# Designing a minibinder for a Bifidobacteriaceae DNA-binding protein

An arginine on one of the target's helices offers a binder both a positive charge and a long flank to lean against. It belongs to a largely helical site on a DNA-binding protein from Bifidobacteriaceae, approached here by a 70-residue minibinder.

Target sequence: MSRQSNSTTDFLSRTPRKGSPREKALRACITDERLATYNYEAQRRSCPALELYLWDHDMASACMGDIAILEVALRNRMDRQLSLLALEQNGTEDWYMAGLQFDDRTQYQIREAWNHLTPHQRKNHTHGHLIASLTFGFWRNLLEDGGTIHTKWPDQRRADYENDLWRKGLDKTFSNGRQYARAVEERWTRKYALDIVKTVHALRNRVAHHEPLVNGIPLPGENRRIALENATQACFALAMILDRDLHAWLMDNSKMKLVLEHELKPNE

Starting binder: MEVNIDGEMKKVLSKMSPEEREKFKKALEEKLKQAKEKGLDEEEAYIRMMLAIAKFYKEYMESKRKKKKK

The predicted pose of the binder on its target:
Amino acid sequence: MSRQSNSTTDFLSRTPRKGSPREKALRACITDERLATYNYEAQRRSCPALELYLWDHDMASACMGDIAILEVALRNRMDRQLSLLALEQNGTEDWYMAGLQFDDRTQYQIREAWNHLTPHQRKNHTHGHLIASLTFGFWRNLLEDGGTIHTKWPDQRRADYENDLWRKGLDKTFSNGRQYARAVEERWTRKYALDIVKTVHALRNRVAHHEPLVNGIPLPGENRRIALENATQACFALAMILDRDLHAWLMDNSKMKLVLEHELKPNE
Amino acid sequence: MEVNIDGEMKKVLSKMSPEEREKFKKALEEKLKQAKEKGLDEEEAYIRMMLAIAKFYKEYMESKRKKKKK
């Protein structure tokens, strides 16, 4: 189906005609208050706020689909490296019960995932079910420094994910990481990998909370936003550091790429 | 090595003038020459090529927008 291309009023065919009953109904459902959150960007782009809202909706939908593929790939590759580590250290691939030195937050998240399994799942294909239930944030957290391990007084410790996970093999999750970092003139470090993953996670969360994408993506704990284009570039960077063929597939099939090519750009 | 050029980039490349295509081809050949001279491993060379193609595409599309003025 061919797409109508009109740079200011109907860049996607789904925008209702101005003044129509369908437009009035849609605006009433969204509310003027919600549409007003788009006013600044709509003015900068010389387009109606409703049109920008609908584009942002299409972009959010595209992000969700593309990031889901990246999440599955990231999860499965991290799971593999943790399984190998646990097997080497403790004779089991079930790393979530193998005595690895996880912080309190990680242990809690594992317990909650376990508690949500059915009795059948706890007895059959348990590893796969548990892994599938862990959130994007869980996997991102394993790339951080590591937090408190509550121990009996007076011995309280911190997890050391750099030395106990990353350097022990978790870095192999990112088979192209070193090559990518060199290509962009950056050092390949756990923190560099984390920056990429953290950006993808921030975009995913913004989409999941139905927040506008056109005004930038806030990074947790930072007093700034990154541009949507840069956040989507982090998605392709993540694909590349994970696997060249995954990146090639995403380049050919990305819904984000398709929607971005029809973005109404700010005036220069 | 074969470099992945997505379908939308292929459409734009097919519409370039002969002069524009030659400029793109020369830029790509120079990046390949630089990679060979540096002795880069295959994966790093591939990644550098993909980044160069993306940069050229972005600059070309921005150049077309400024000339056409929408």

All structures and binding effects described here are computed, and none is measured. Residues numbered up to 70 are the binder's, and higher numbers are the target's.

At the start, the binder's helix 3 rests Ile47 against Gln179, Tyr180, Ala183 and Met240, while Glu43 forms a salt bridge with that arginine, Arg244. Each step makes one or more swaps in the baseline, the best design so far.

## The edge near Met251 and Lys257

Step 1. What do K11R in helix 1 and A54D in helix 3 do?

Result: Predicted affinity is higher, and this becomes the baseline. Position 11 makes no lasting contact as lysine or arginine. Asp54 grazes Gln233 and Met251, which alanine did not, while Lys58 loses its salt bridge to Glu229. These contacts do not explain the gain.

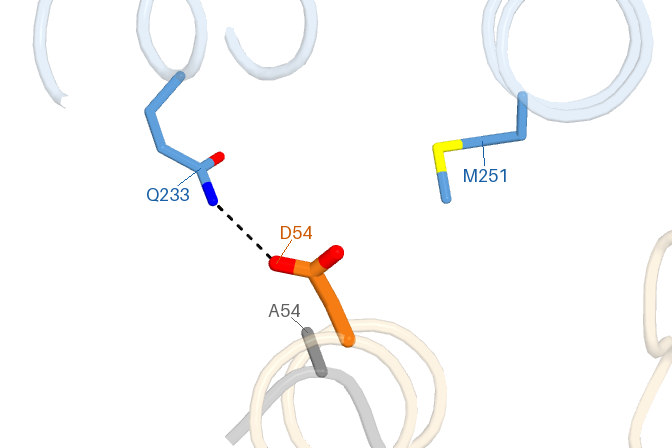
A54D beside Gln233 and Met251, with the old side chain gray, the new one orange and target residues blue, as in all close-ups. The close-ups each come from a single predicted structure, whose polar contacts are dashed; a bond that most other predictions lack is treated as absent in the text.

Step 2. How does the binder respond to D6H in helix 1 with R65E in helix 3?

Result: It is far less likely to bind, by the model, and the baseline stands. In the baseline, Asp6 lies against Met251 and Asp252 and pairs with Lys257, while Arg65 brushes Lys265. The variant cannot be placed reliably. Losing the acid that faces Lys257 may contribute, but the swaps are not separated.

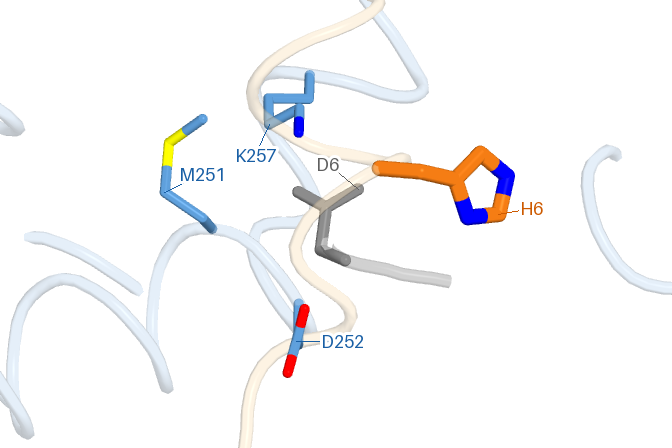
D6H overlaid on the earlier pose, with Met251, Asp252 and Lys257.

Step 3. What about D6E, together with F56L in helix 3?

Result: The pair is predicted to be tolerated, with no clear change, and is not kept. Glu6 gives up the contacts of Asp6, but Glu8 now lies against Met251 and pairs with Lys257, perhaps compensating. Position 56 stays off the target.

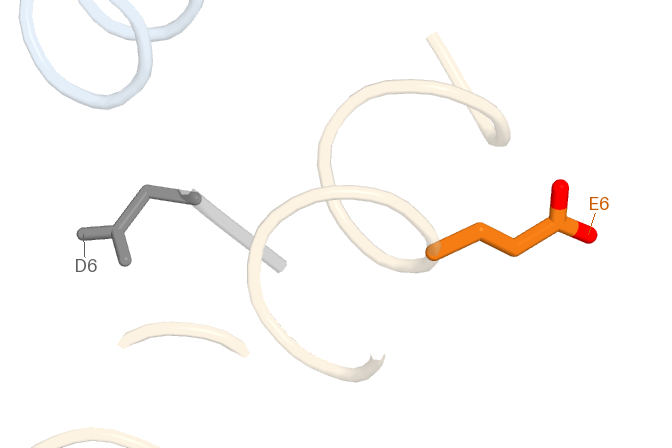
D6E, with the old binder overlaid on the new pose.

## Around Met240, His247 and Arg244

Step 4. What follows from A35Y in helix 2 with M50F and K64Q in helix 3?

Result: The variant is expected to be a weaker binder and is set aside. Of the original residues, only Met50 reaches the target, lightly touching His247. The new placement is uncertain, so the loss cannot be pinned on the phenylalanine.

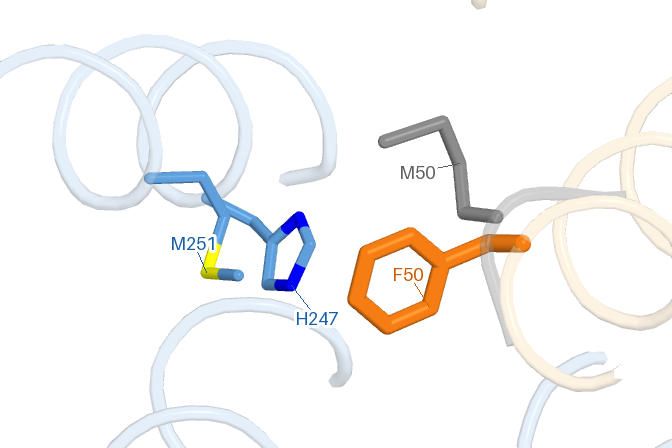
M50F with His247 and Met251.

Step 5. How do E2D in the opening loop, G7R in helix 1 and M50Y fare?

Result: Together they are predicted to strengthen binding greatly, giving a new baseline. Asp2 forms a salt bridge with Arg244 that Glu2 lacked. Arg7 pairs with Asp252, which glycine only skimmed. Tyr50 spreads across Met240, His247 and Met251, a surface that plausibly suits a broad ring. Asn4 also gains a hydrogen bond to Asp245, while Asp6 lets go of its partners. No swap can be credited alone.

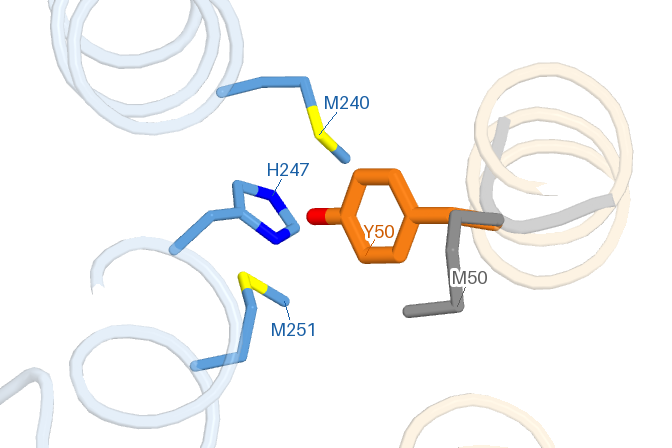
M50Y with Met240, His247 and Met251.

Step 6. What does N4D do in helix 1?

Result: This swap is predicted to be very damaging and is dropped. Asn4 sits on Ala248 and hydrogen-bonds to Asp245, whereas the variant finds no dependable pose. Aspartate is similar in size, but it replaces a hydrogen-bond donor with a negative charge, probably repelling Asp245.

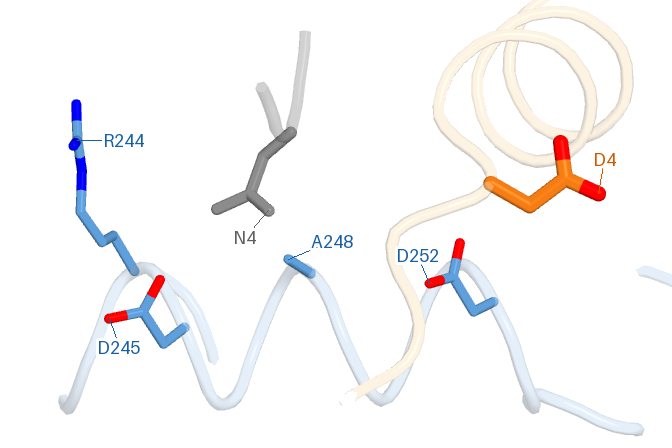
N4D overlaid on the earlier pose, with Arg244, Asp245, Ala248 and Asp252.

## The helix bearing Gln179 and Ala183

Step 7. What happens with I47F and R48F in helix 3?

Result: Predicted affinity is much lower, so the baseline stays. Ile47 fits among Gln179, Tyr180, Ala183 and Met240. Arg48 covers Ala183 and hydrogen-bonds to the backbone of Arg182, which a phenylalanine side chain cannot do. With no trustworthy pose for the variant, both that lost bond and crowding by the rings are possible causes.

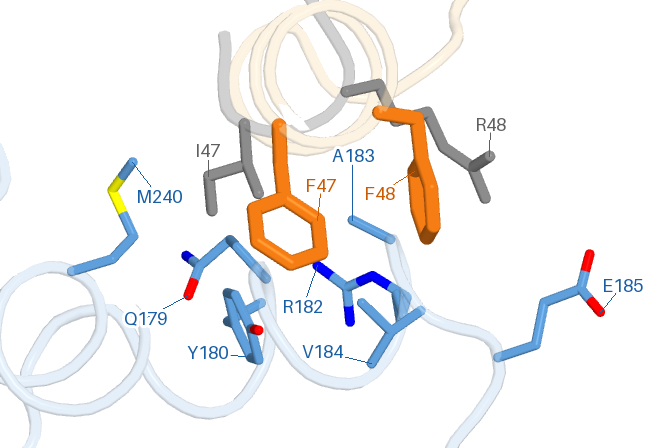
I47F and R48F overlaid on the earlier pose, with target residues including Gln179, Tyr180, Arg182, Ala183 and Met240.

Step 8. And D41E, in the loop before helix 3?

Result: By the model, the variant is much less likely to bind, and it is discarded. Asp41 only grazes Gln179 and Arg182, and the glutamate version has no settled position. Since the charge is unchanged, the shorter side chain may matter for the loop's shape.

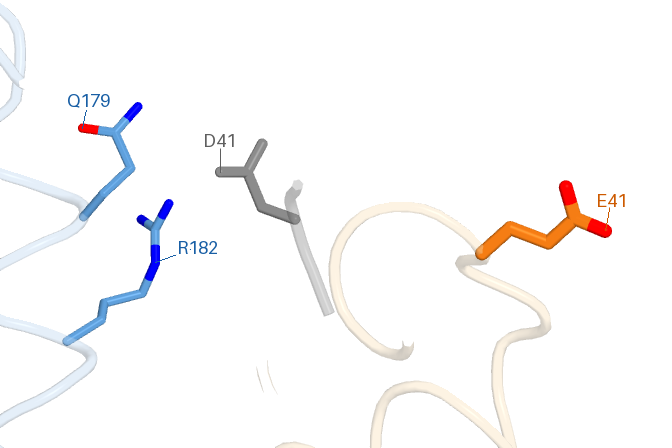
D41E overlaid on the earlier pose, with Gln179 and Arg182.

## From Met240 toward Glu261

Step 9. What comes of E8K and K15F in helix 1 with Y50I?

Result: They are predicted to weaken binding and are not adopted. Position 8 trades one like-charge neighbour, Asp252, for another, Lys257. Phe15 loses the lysine's salt bridge with Glu261, and Ile50 keeps Met240 but misses His247 and Met251. Any of these could cost more than Asp54 recovers by newly pairing with Lys257.

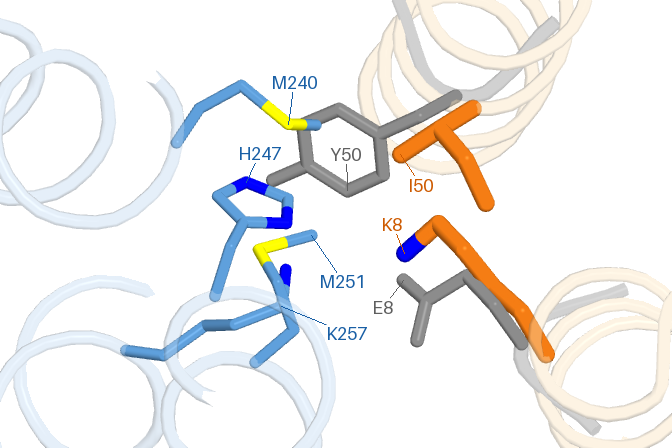
Y50I and E8K with Met240, His247, Met251 and Lys257.

Step 10. What is the effect of M61R in helix 3?

Result: The swap is predicted to be advantageous and joins the baseline. Met61 has no lasting contact, whereas Arg61 lies along Glu261 and hydrogen-bonds to its backbone. A long, positive donor seems well suited to this acidic spot. Elsewhere, Glu8 settles against Met251 and Asn4 loses its hydrogen bond to Asp245.

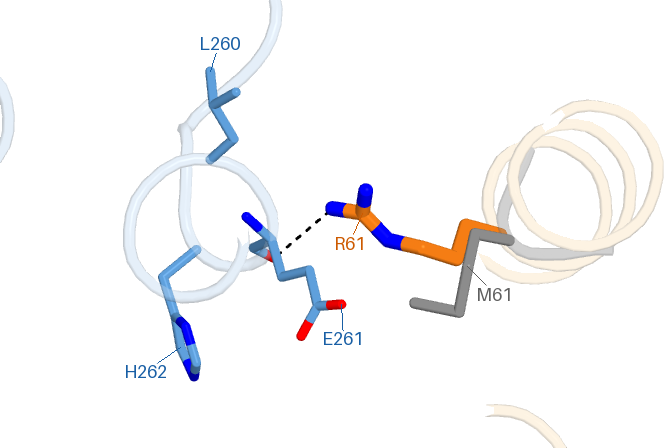
M61R with Leu260, Glu261 and His262.

## Helix 1 and the binder's outer positions

Step 11. How does N4D behave alongside A35Y?

Result: A much weaker binder is expected, and neither swap is kept. Asp4 rests on Ala248 as Asn4 does, but puts its charge close to Asp245, supporting the repulsion inferred earlier. Position 35 stays clear of the target, while Glu44 and Leu51 slip off Ala183.

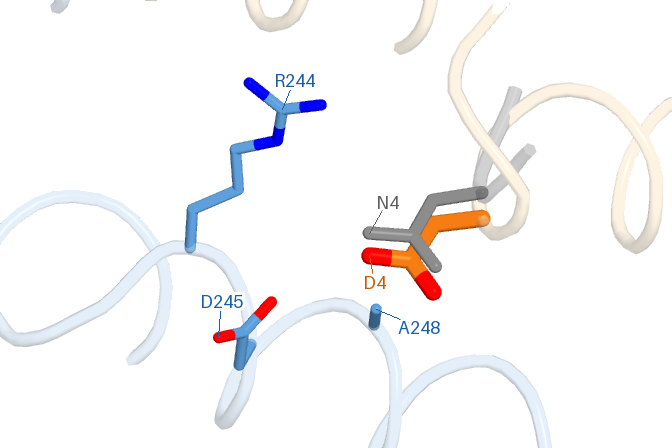
N4D with Arg244, Asp245 and Ala248.

Step 12. What does V12N change in helix 1?

Result: Predicted affinity is lower, and the baseline holds. Val12 makes no steady contact, and Asn12 just reaches Glu261. The salt bridges from Asp2 to Arg244 and from Arg7 to Asp252 disappear, though Asp6 regains Lys257. The polar replacement may shift how helix 1 sits.

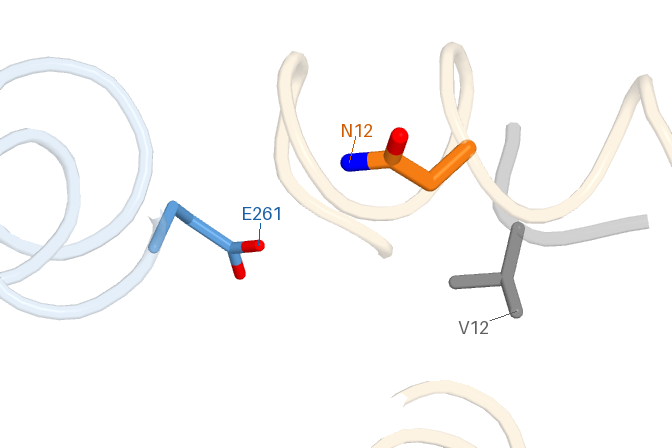
V12N near Glu261, with the old binder overlaid on the new pose.

Step 13. What about M16L, in the loop after helix 1?

Result: It is predicted to weaken binding sharply and is left out. Neither side chain engages the target, yet Glu8 leaves Met251, and Glu44 and Leu51 leave Ala183. Altered packing inside the binder is a possible cause.

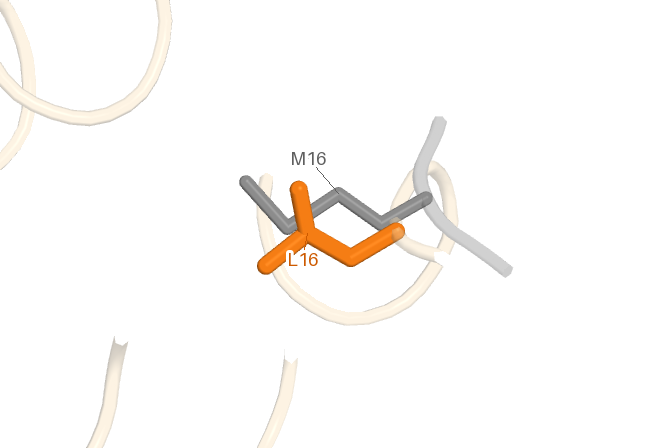
M16L in close-up.

Step 14. What does N4D do alone, with Arg61 present?

Result: Predicted affinity is again far lower, and the swap is rejected. The variant has no reliable pose. In this baseline Asn4 touches Ala248 without bonding to Asp245, so the added charge is a likelier cause than a lost hydrogen bond.

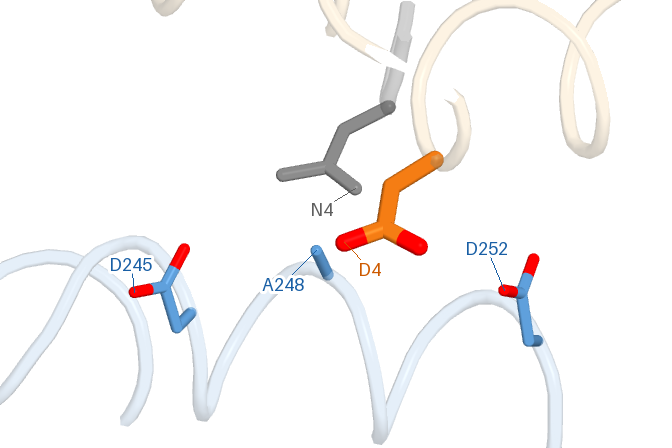
N4D with Asp245, Ala248 and Asp252.

Step 15. How do Q34E and K38M in helix 2 combine with K68A in helix 3?

Result: The combination is predicted to be highly damaging, leaving the baseline in place. None of these positions holds the target before or after. Asp2 loses Arg244 and Glu8 loses Met251, while Tyr57 gains a hydrogen bond to Glu261. The contacts leave the size of the loss unexplained.

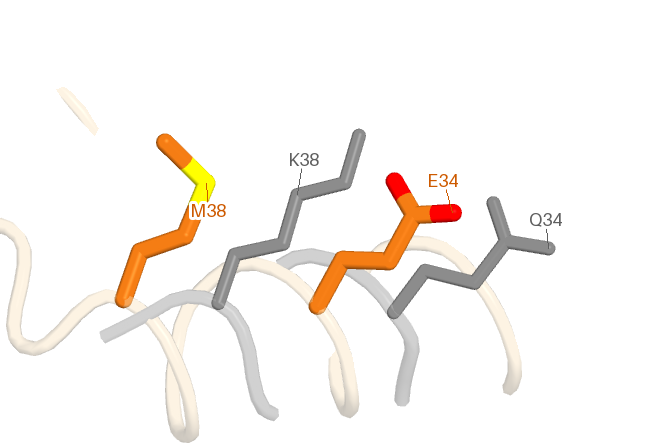
Q34E and K38M in close-up.

## What this target wants

The best design is the baseline from step 10, carrying E2D, G7R, K11R, M50Y, A54D and M61R. It is expected to be a much stronger binder than the start, and its interface is modelled with confidence.

Final binder: MDVNIDREMKRVLSKMSPEEREKFKKALEEKLKQAKEKGLDEEEAYIRMYLAIDKFYKEYRESKRKKKKK

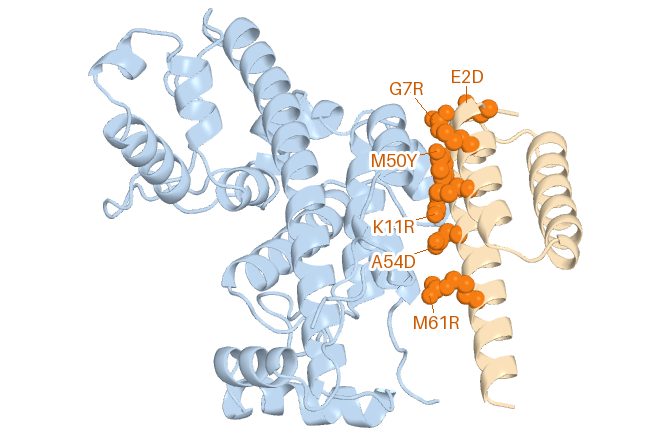
The final complex, with the target pale blue, the binder pale orange and side chains that differ from the start as orange spheres.

The predictions favor a nonpolar centre on helix 3: Tyr46 against Met240 and Arg244, branched Ile47 beside Tyr180, Leu51 on Ala183, and a tyrosine ring at position 50 spanning Met240, His247 and Met251. Arg48 supplies a donor to the Arg182 backbone.

Around that centre they favor complementary charges. Asp2 and Glu43 meet Arg244, Arg7 meets Asp252, Lys58 meets Glu229, and Arg11, Lys15 and Arg61 gather at Glu261. Of these residues, only Arg61 is tested by a swap made alone.

They also favor a neutral asparagine at position 4, with an acid near Asp245 the most consistently penalized change. Avoid paired phenylalanines at 47 and 48, and keep Val12, Met16 and Asp41, where even modest swaps lower predicted affinity despite little direct contact with the target.